# Nanobody side chains on the strand face of a SnoaL-like protein

Target, a SnoaL-like domain-containing protein: MNDNDLLLNLNDRRFVMVSSTASAVDPDGPTEFTYRESDGIIWGDYTGDTVVHGRFVGTRDGDRLEITYVHLLKNGERAGGQGGSRIETLPDGRLRLVEEFQFAGDDTPHVSVCAEVTGI

Starting nanobody (VHH): QVQLQESGGGLVQAGGSLRLSCAASGSTSDIVLTGWYRQAPGKEREFVAGIFYGGGISYADSVKGRFTISRDNDTVYLQMNSLKPEDTAVYYCAAYVFDRFSGDSLKSYWGQGTQVTVSS

Structure prediction before any mutation:
């Protein structure tokens, strides 16, 4: 097992959305993600901003993720989609996810940036 | 800071072609998404085509098969073929930039626009 596999493994790592082209981030309740990983298979859940509860599954290959997600919104609507992310390693060892996605049925491209949360 | 300069607009007859260019300068290494948008008089600005830093590409349904987006270094191109009068608009280039100096925010930068006029 090489150092890159250990550094990029997402199991038990948590992220918060810090900015997005798709919506304003609520600093008092931003979307938080909890990641699990086993053998390049990733999954987890999220809540925050307008999301009551969301779930995702996908794969990691090196610094790239491919994810399918679904969630329930505060207004009662359900939404889902697919996207990819790339993993960046910060100087302090924390990870950053740059998510590239489109909502189902909409060609408009979006980017979201999520930063790892430590010390919680 | 990122500055965008569009060029390549003009007057063309229906069925003709134009190639738009969007040259980016400044802190361009942090661009995560570049896109073309257009606005006809009295209408809202609408998405045309976009390219993610990672190479993913999206097109609006109204231009699929006719328009091609590409990137060469810091310049993004839009090849527009089989132009229709309905394509008449001011075309804007937009870049979304990850601003590592302002708390990891995403900021958008827009060009001044280039007029495309398609005569029947």
């Amino acid at each position: 097992m090489n150092d890159n596999d250990l550094l990029l493994n997402l199991n038990d790592r948590r992220f918060v959305m810090v900015s997005s082209t798709a919506s304003a981030v609520d600093p008092d309740g931003p979307t938080e993600f909890t990641y699990r990983e086993s053998d390049g298979i990733i999954w987890g859940d999220y809540t925050g901003d307008t999301v009551v509860h969301g779930r995702f599954v996908g794969t990691r290959d090196g610094d790239r993720l491919e994810i399918t997600y679904v969630h329930l919104l505060k207004n009662g609507e359900r939404a889902g989609g697919q996207g990819g992310s790339r993993i960046e390693t910060l100087p302090d060892g924390r990870l950053r996810l740059v998510e590239e996605f489109q909502f189902a049925g909409d060609d408009t491209p979006h980017v979201s940036v999520c930063a790892e949360v430590t010390g919680i | 800071q990122v500055q965008l300069q569009e060029s390549g607009g003009g007057l063309v007859q229906a069925g003709g072609s134009l190639r738009l260019s969007c040259a980016a300068s400044g802190s361009t290494s942090d661009i995560v998404l570049t896109g073309w948008y257009r606005q006809a008089p009295g209408k809202e600005r609408e998405f045309v085509a976009g390219i993610f830093y990672g190479g993913g590409i999206s097109y609006a349904d109204s231009v699929k098969g006719r328009f091609t987006i590409s990137r060469d270094n810091d310049t993004v191109y839009l090849q527009m073929n089989s132009l229709k009068p309905e394509d008449t608009a001011v075309y804007y280039c937009a870049a979304y930039v990850f601003d590592r100096f302002s708390g990891d925010s995403l900021k958008s930068y827009w060009g001044q626009g280039t007029q495309v006029t398609v005569s029947s």

The site lay mostly on target strands. Target V98, V111 and V113, with P109 in an adjoining loop, offered a nonpolar surface. Around it were the S19–T21 stretch and charged residues, including R86, E88, R96, E100 and D107.

The binder's V32 and L33 (CDR1), F52 (CDR2), and F98 and L106 (CDR3) rested on that nonpolar surface, while framework F47 and K64 met the target's D107–P109 loop. Numbering is sequential along each chain, with no antibody scheme.

All structures and changes in binding described here were computed, and none was measured. Each variant was compared with the best design up to that point, called the parent sequence.

## The nonpolar center and its CDR2 border

L33V+Y53N+G54N+D104N was strongly disfavored by the calculation. In the parent sequence, L33 lay against target P109 and V111, Y53 leaned on target R86, and D104 formed a salt bridge with target R96. G54 only grazed the surface. The variant could not be placed reliably, so its contacts are unknown. Shrinking two packing side chains while removing a charge may have cost too much at once.

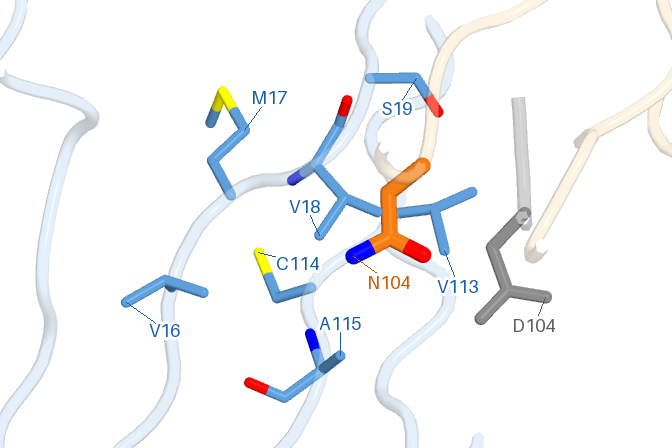
D104N is shown with the variant laid onto the parent's pose, the old side chain in gray, the new one in orange, and target residues including V18, S19 and V113 in blue. Dashes in these pictures mark polar contacts in a single prediction; the discussion ignores those that don't recur across predictions.

The calculation also strongly disfavored G54D+L106D, and again gave no dependable pose. Binder L106 had covered target S19, S20, V111 and V113, and G54 had sat near target R64 and E100. Aspartates there would put one carboxylate beside valines and another near a glutamate, and either could have been costly.

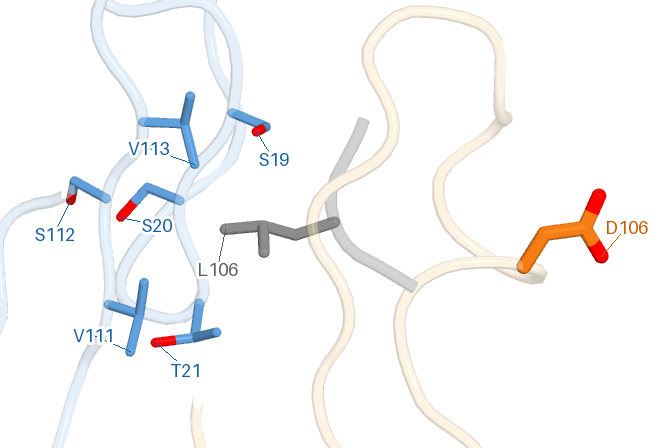
L106D is shown near target S19, S20, V111 and V113, with the variant superimposed on the parent's pose.

V32L+G56R was favored and became the parent sequence. Binder V32 had touched target V111, and the longer leucine reached V98 as well. In CDR2, position 56 went from having no consistent contact to forming a salt bridge with target E66 and resting on G83. Binder F52 picked up target H110, although D104 lost its bridge to target R96 and its backbone hydrogen bond to S19. Both replacements plausibly helped by reaching unused surface, but their shares cannot be separated.

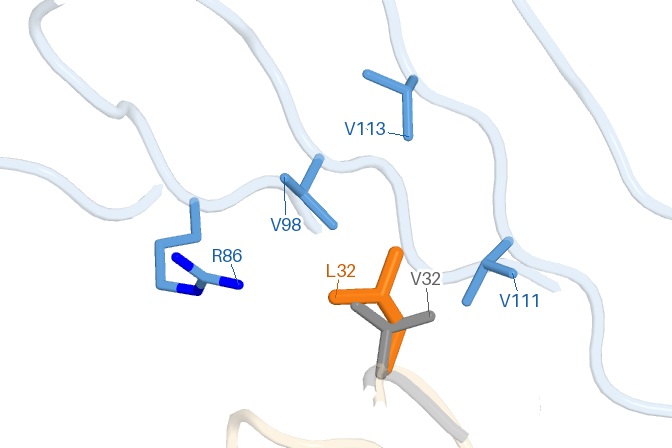
V32L is shown with target R86, V98, V111 and V113.

L33Y+G54E was heavily disfavored. The tyrosine kept target P109 but lost V111, as did neighboring binder L32. The glutamate formed salt bridges with target R64 and R86, yet sat close to the like charge of target E100, to which the glycine backbone had hydrogen bonded. Binder R56 also switched from target E66 to E100. The new salt bridges apparently could not offset poorer packing, charge repulsion, or both.

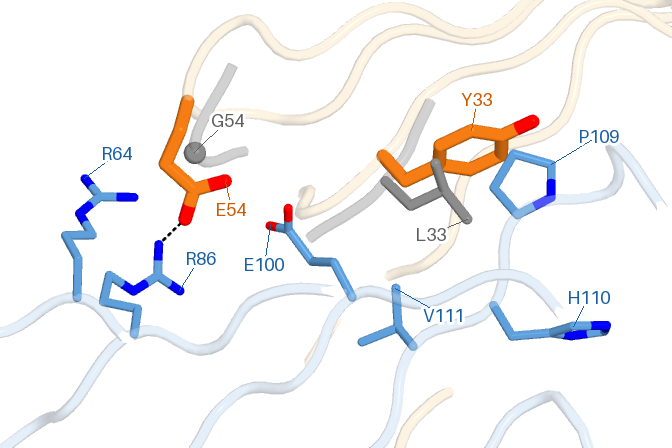
G54E and L33Y are shown with target R64, R86, E100, P109 and V111.

With Y59K+L106E, the calculation was essentially indifferent, and the parent sequence was kept. Binder position 59 only brushed target D107 with either side chain. E106 still lay against target S19 but gave up leucine's contacts with S20 and V111 and the backbone hydrogen bond. New salt bridges, from binder R56 to target E100 and binder R100 to target E88, may have compensated. An acid at 106 was thus tolerable in at least one setting.

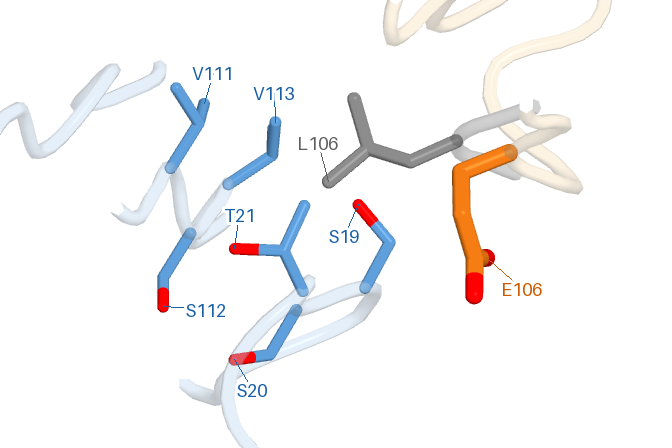
L106E is shown beside target S19–T21 and V111–V113.

F52H+R56H was strongly disfavored. Binder F52 had spread across target E100, P109, H110 and V111, while R56 paired with target E66. Histidine is more polar than phenylalanine, shorter than arginine and mostly uncharged at neutral pH, so it probably filled neither role. No trustworthy pose was available to confirm this.

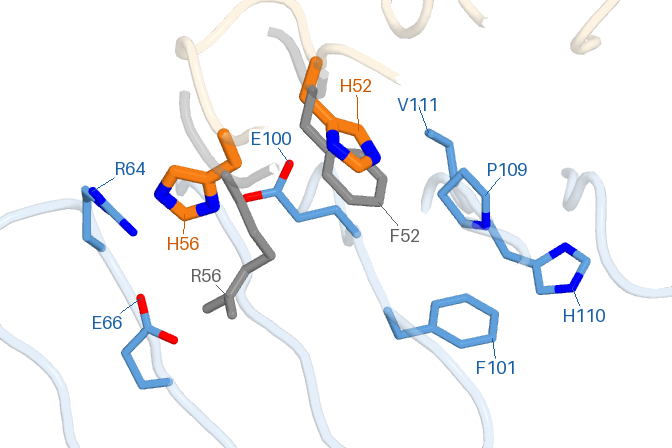
F52H and R56H are shown with target E66, E100, P109, H110 and V111.

L33E+Y59H was likewise disfavored by a wide margin, with no reliable placement. Binder Y59 had made little contact and had already been replaced in a neutral variant. Suspicion therefore falls on L33E, which would bring a charge to target P109 and V111, whose side chains cannot replace the water around a carboxylate.

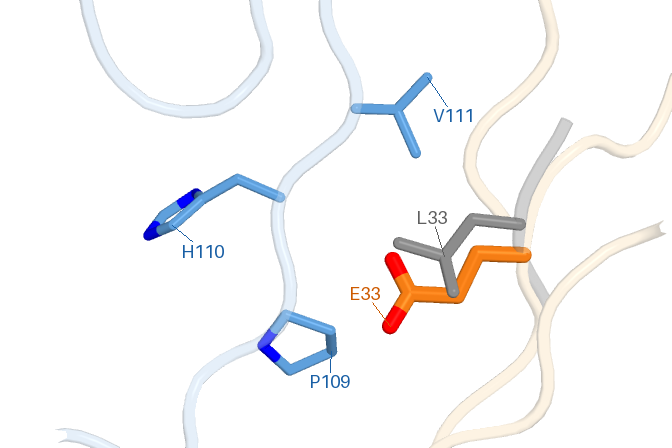
L33E is shown with target P109, H110 and V111.

## The polar edges under CDR3 and CDR2

Y96R+R100Y+D104N+S105N, all in CDR3, was disfavored by the calculation. The new arginine touched target T21 as the tyrosine had. Binder Y100 lay against target L90 and P91, removing the like-charge approach of R100 to target R96. N104 largely lost the aspartate's contact with target V18, and position 105 stayed peripheral. These mixed changes do not clearly explain the result.

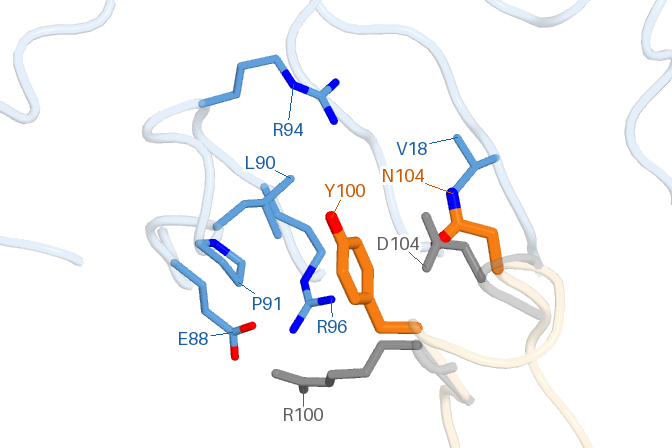
R100Y and D104N are shown with target V18, E88, L90, P91 and R96.

The calculation favored G54S+S105Q, and both replacements were carried forward. Serine hydrogen bonded to target E100, previously engaged through the glycine backbone. A small, neutral hydroxyl plausibly suits a spot flanked by both acidic and basic residues. Q105 only skimmed target V18 and S19, which makes serine the likelier contributor, though it was not tested alone. Binder R56 also gained a salt bridge to target E100, and binder R100 gained one to target E88 while approaching the like charge of R86. Contacts with target H110 and G83 were lost.

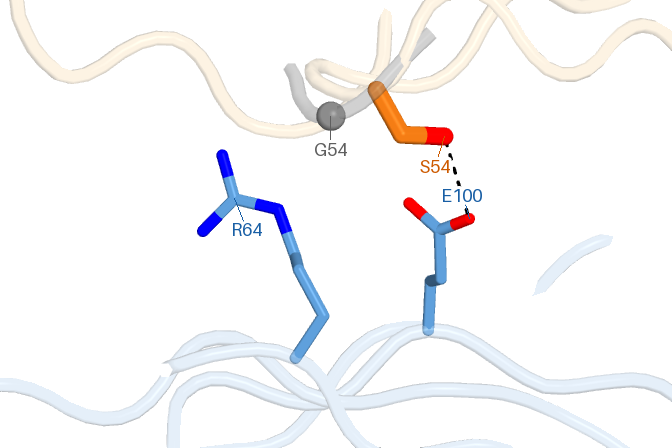
G54S is shown with target R64 and E100.

Against this new parent sequence, Y53K+R56K+Q105Y+L106M was disfavored. Binder Y53 had lain against target R86 and E100 and hydrogen bonded to the backbone of R86 and V98. Lysine exchanged all that for a positive charge near R86. K56 retained target E66 but lost E100, perhaps because lysine lacks arginine's broad guanidinium group. M106 reached target T21 while leaving S20, S112 and V113, and Y105 hardly engaged. Binder D104 also lost links to target S19 and R96 that had reappeared in the parent's model.

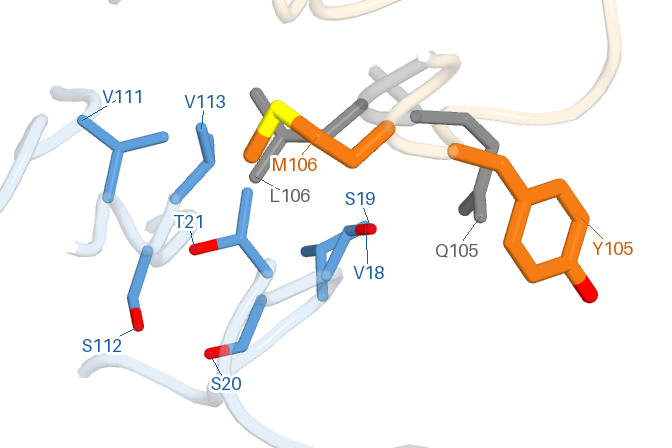
L106M and Q105Y are shown with target V18–T21 and V111–V113.

R100Y+D104G came out disfavored too. The binder's R100 and D104 had formed salt bridges with target E88 and R96, respectively, and both disappeared. Tyrosine rested on target R96, while glycine retained only a trace of the aspartate's contact with target V18, S19 and V113. Relieving the repulsion between binder R100 and the target's arginines seemingly did not repay those losses.

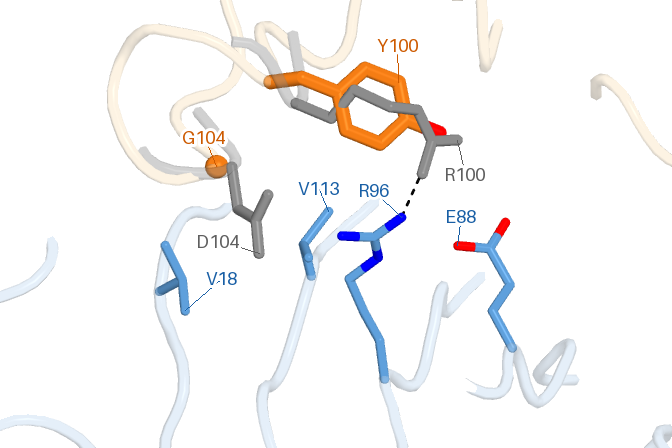
D104G and R100Y are shown with target V18, E88, R96 and V113.

## Packing along P109–V113 and the neighboring strands

L33I+L106G was disfavored by the calculation. Isoleucine touched target P109, H110 and V111, where the parent's leucine now touched only P109. Glycine kept a backbone hydrogen bond to target S19 but had no side chain to cover S19, S20 and V111–V113. Binder Y96 gained hydrogen bonds to target S19 and S20, while F52 slipped off target V111 and Y53 stopped packing against target R86. The vacated space at 106 is a plausible cause, though isoleucine may have contributed.

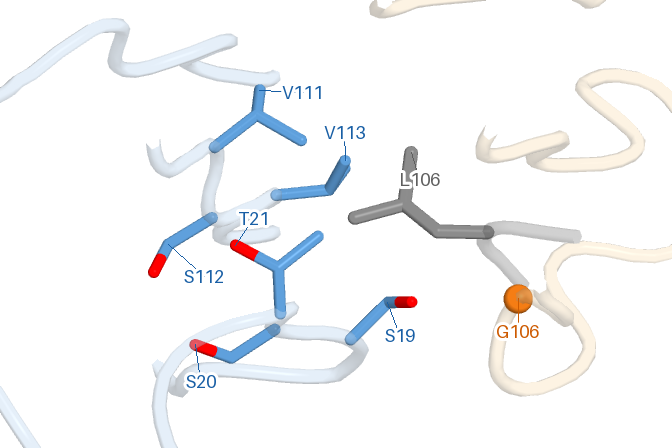
L106G is shown with target S19, S20, T21 and V111–V113.

L33F+F52E+F98Y+G103I was strongly disfavored, and no convincing pose emerged. F52E is the clearest chemical suspect, since it put an acid where a ring had covered target E100, P109 and V111. The other replacements all added bulk, at 33 by target P109, at 98 by target R96 and V113, and at 103 near target V18, so crowding was also possible.

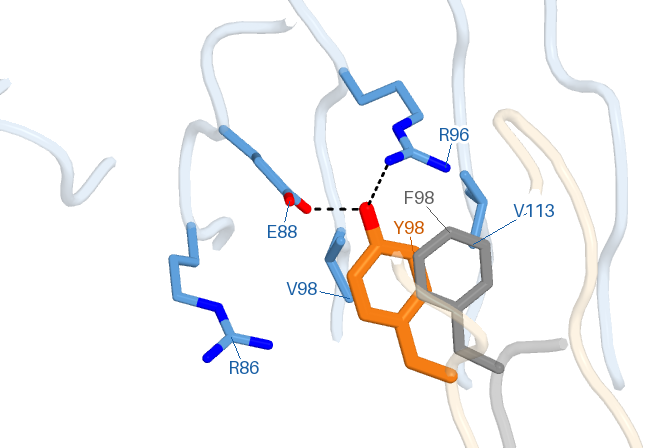
F98Y is shown with target R86, E88, R96, V98 and V113.

Y53W+Y96F+F98I+L106I was favored by the calculation and became the parent sequence. Tryptophan gave up tyrosine's hydrogen bonds to the target backbone, but lay against both target R64 and R86 and hydrogen bonded to E100. An indole suits such surroundings, offering a broad face to arginines and an NH to a carboxylate.

In CDR3, F96 kept target T21, and I98 kept target V113 while releasing R96, against which binder D104 now packed. I106 retained most of leucine's contacts and made a backbone hydrogen bond to target S19, as D104 lost its own. Binder Q105 gained a hydrogen bond to the backbone of target V18. The predicted gain belongs to the four replacements together.

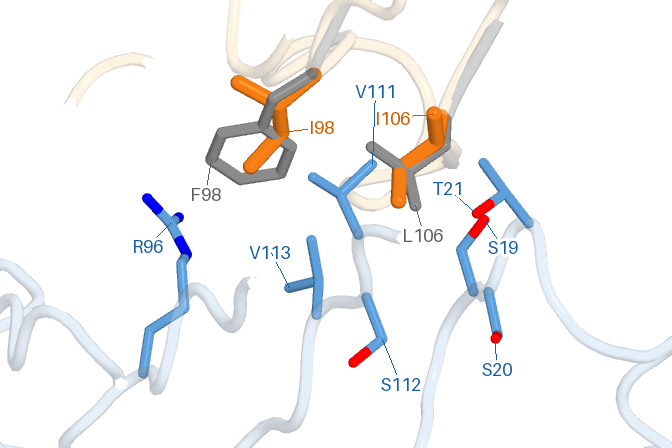
L106I and F98I are shown with target S19, R96 and V111–V113.

W53F+S54K+S58L+D104S was heavily disfavored. Binder F53 and K54 both touched target R86, but neither kept its predecessor's hydrogen bond to target E100. L58 replaced serine's hydrogen bonds to target Q102 and the D107 backbone with packing against Q102 and P109. S104 reduced the salt bridge with target R96 to a hydrogen bond. The bridges from binder R56 to target E66 and binder K64 to target D107 also vanished, suggesting that widespread loss of polar pairing was responsible.

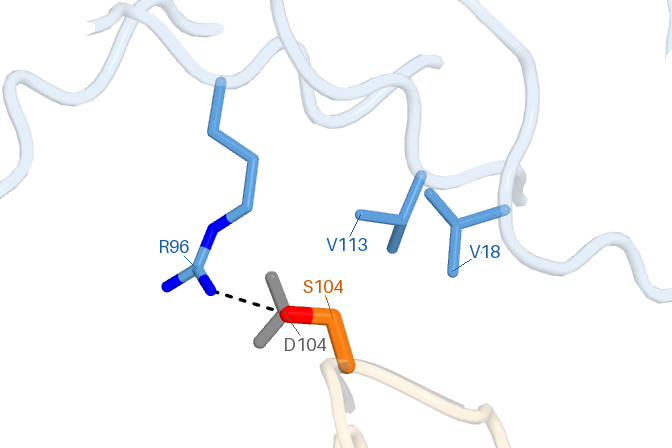
D104S is shown with target V18, R96 and V113.

The calculation strongly disfavored L33Y+I106P and could not settle on a pose. Binder I106 had covered target V111–V113 and hydrogen bonded to target S19 through its backbone. Proline restricts the backbone and lacks an amide hydrogen, so it may have disrupted that arrangement. Tyrosine at 33, beside target P109, had already appeared in a strongly disfavored variant and could share the blame.

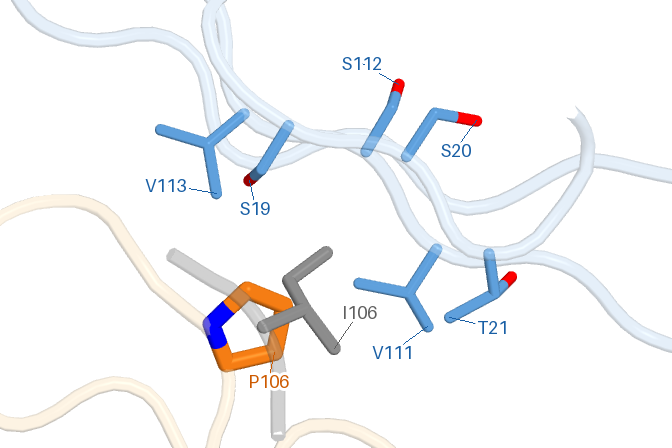
I106P is shown with target S19–T21 and V111–V113.

L33G+I106L was also disfavored by a large margin. Glycine lost the contact with target P109 and found no stable substitute. Leucine at 106 kept all of isoleucine's contacts, added target S20, and had served in earlier parent sequences. That points to L33G, through lost packing or perhaps a more flexible CDR1.

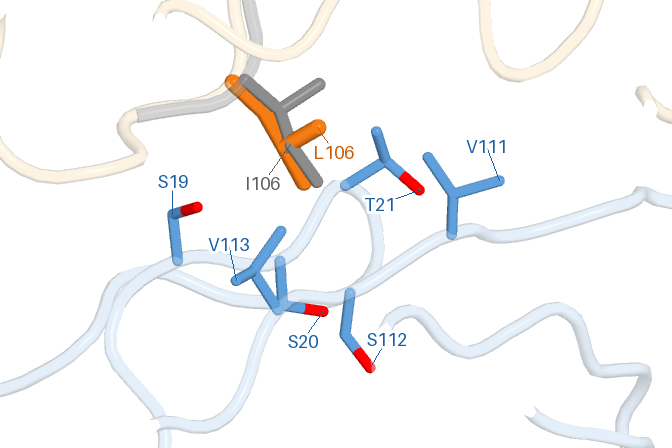
I106L is shown with target S19, S20 and V111–V113.

## The whole interface

The best design carried V32L+Y53W+G54S+G56R+Y96F+F98I+S105Q+L106I. The calculation favored it strongly over the starting nanobody, and its interface was predicted with confidence.

Its sequence: QVQLQESGGGLVQAGGSLRLSCAASGSTSDILLTGWYRQAPGKEREFVAGIFWSGRISYADSVKGRFTISRDNDTVYLQMNSLKPEDTAVYYCAAFVIDRFSGDQIKSYWGQGTQVTVSS

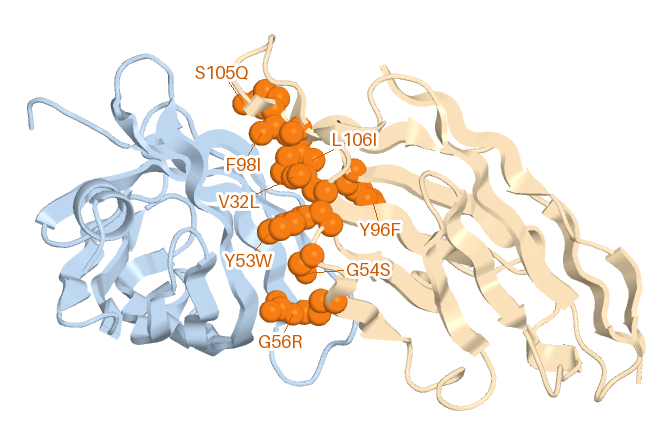
The whole final complex is shown with the target in pale blue, the binder in pale orange, and side chains that differ from the start as orange spheres.

The predictions favor a binder that covers the target's P109 and valines with nonpolar side chains: leucines at 32 and 33, phenylalanine at 52, and isoleucines at 98 and 106, with the backbone at 106 free to bond to target S19. Because replacements always came in groups, these single-position preferences are inferences.

Around that center, they favor matched polar partners. In CDR2, that means a broad aromatic at 53 against target R64 and R86, a small hydrogen bond donor at 54 for target E100, and arginine at 56 for target E66 and E100. In CDR3, it means keeping R100 opposite target E88 and D104 opposite target R96. Binder F47, S58 and K64 held the target's D107 loop in both the starting and final models.

Variants were disfavored whenever they replaced binder L33 or D104, made 52 polar, charged 54, or put glycine, proline or aspartate at 106, although glutamate there was tolerated in one combination. Extra salt bridges did not ensure better predicted binding when they came with lost packing or a nearby like charge.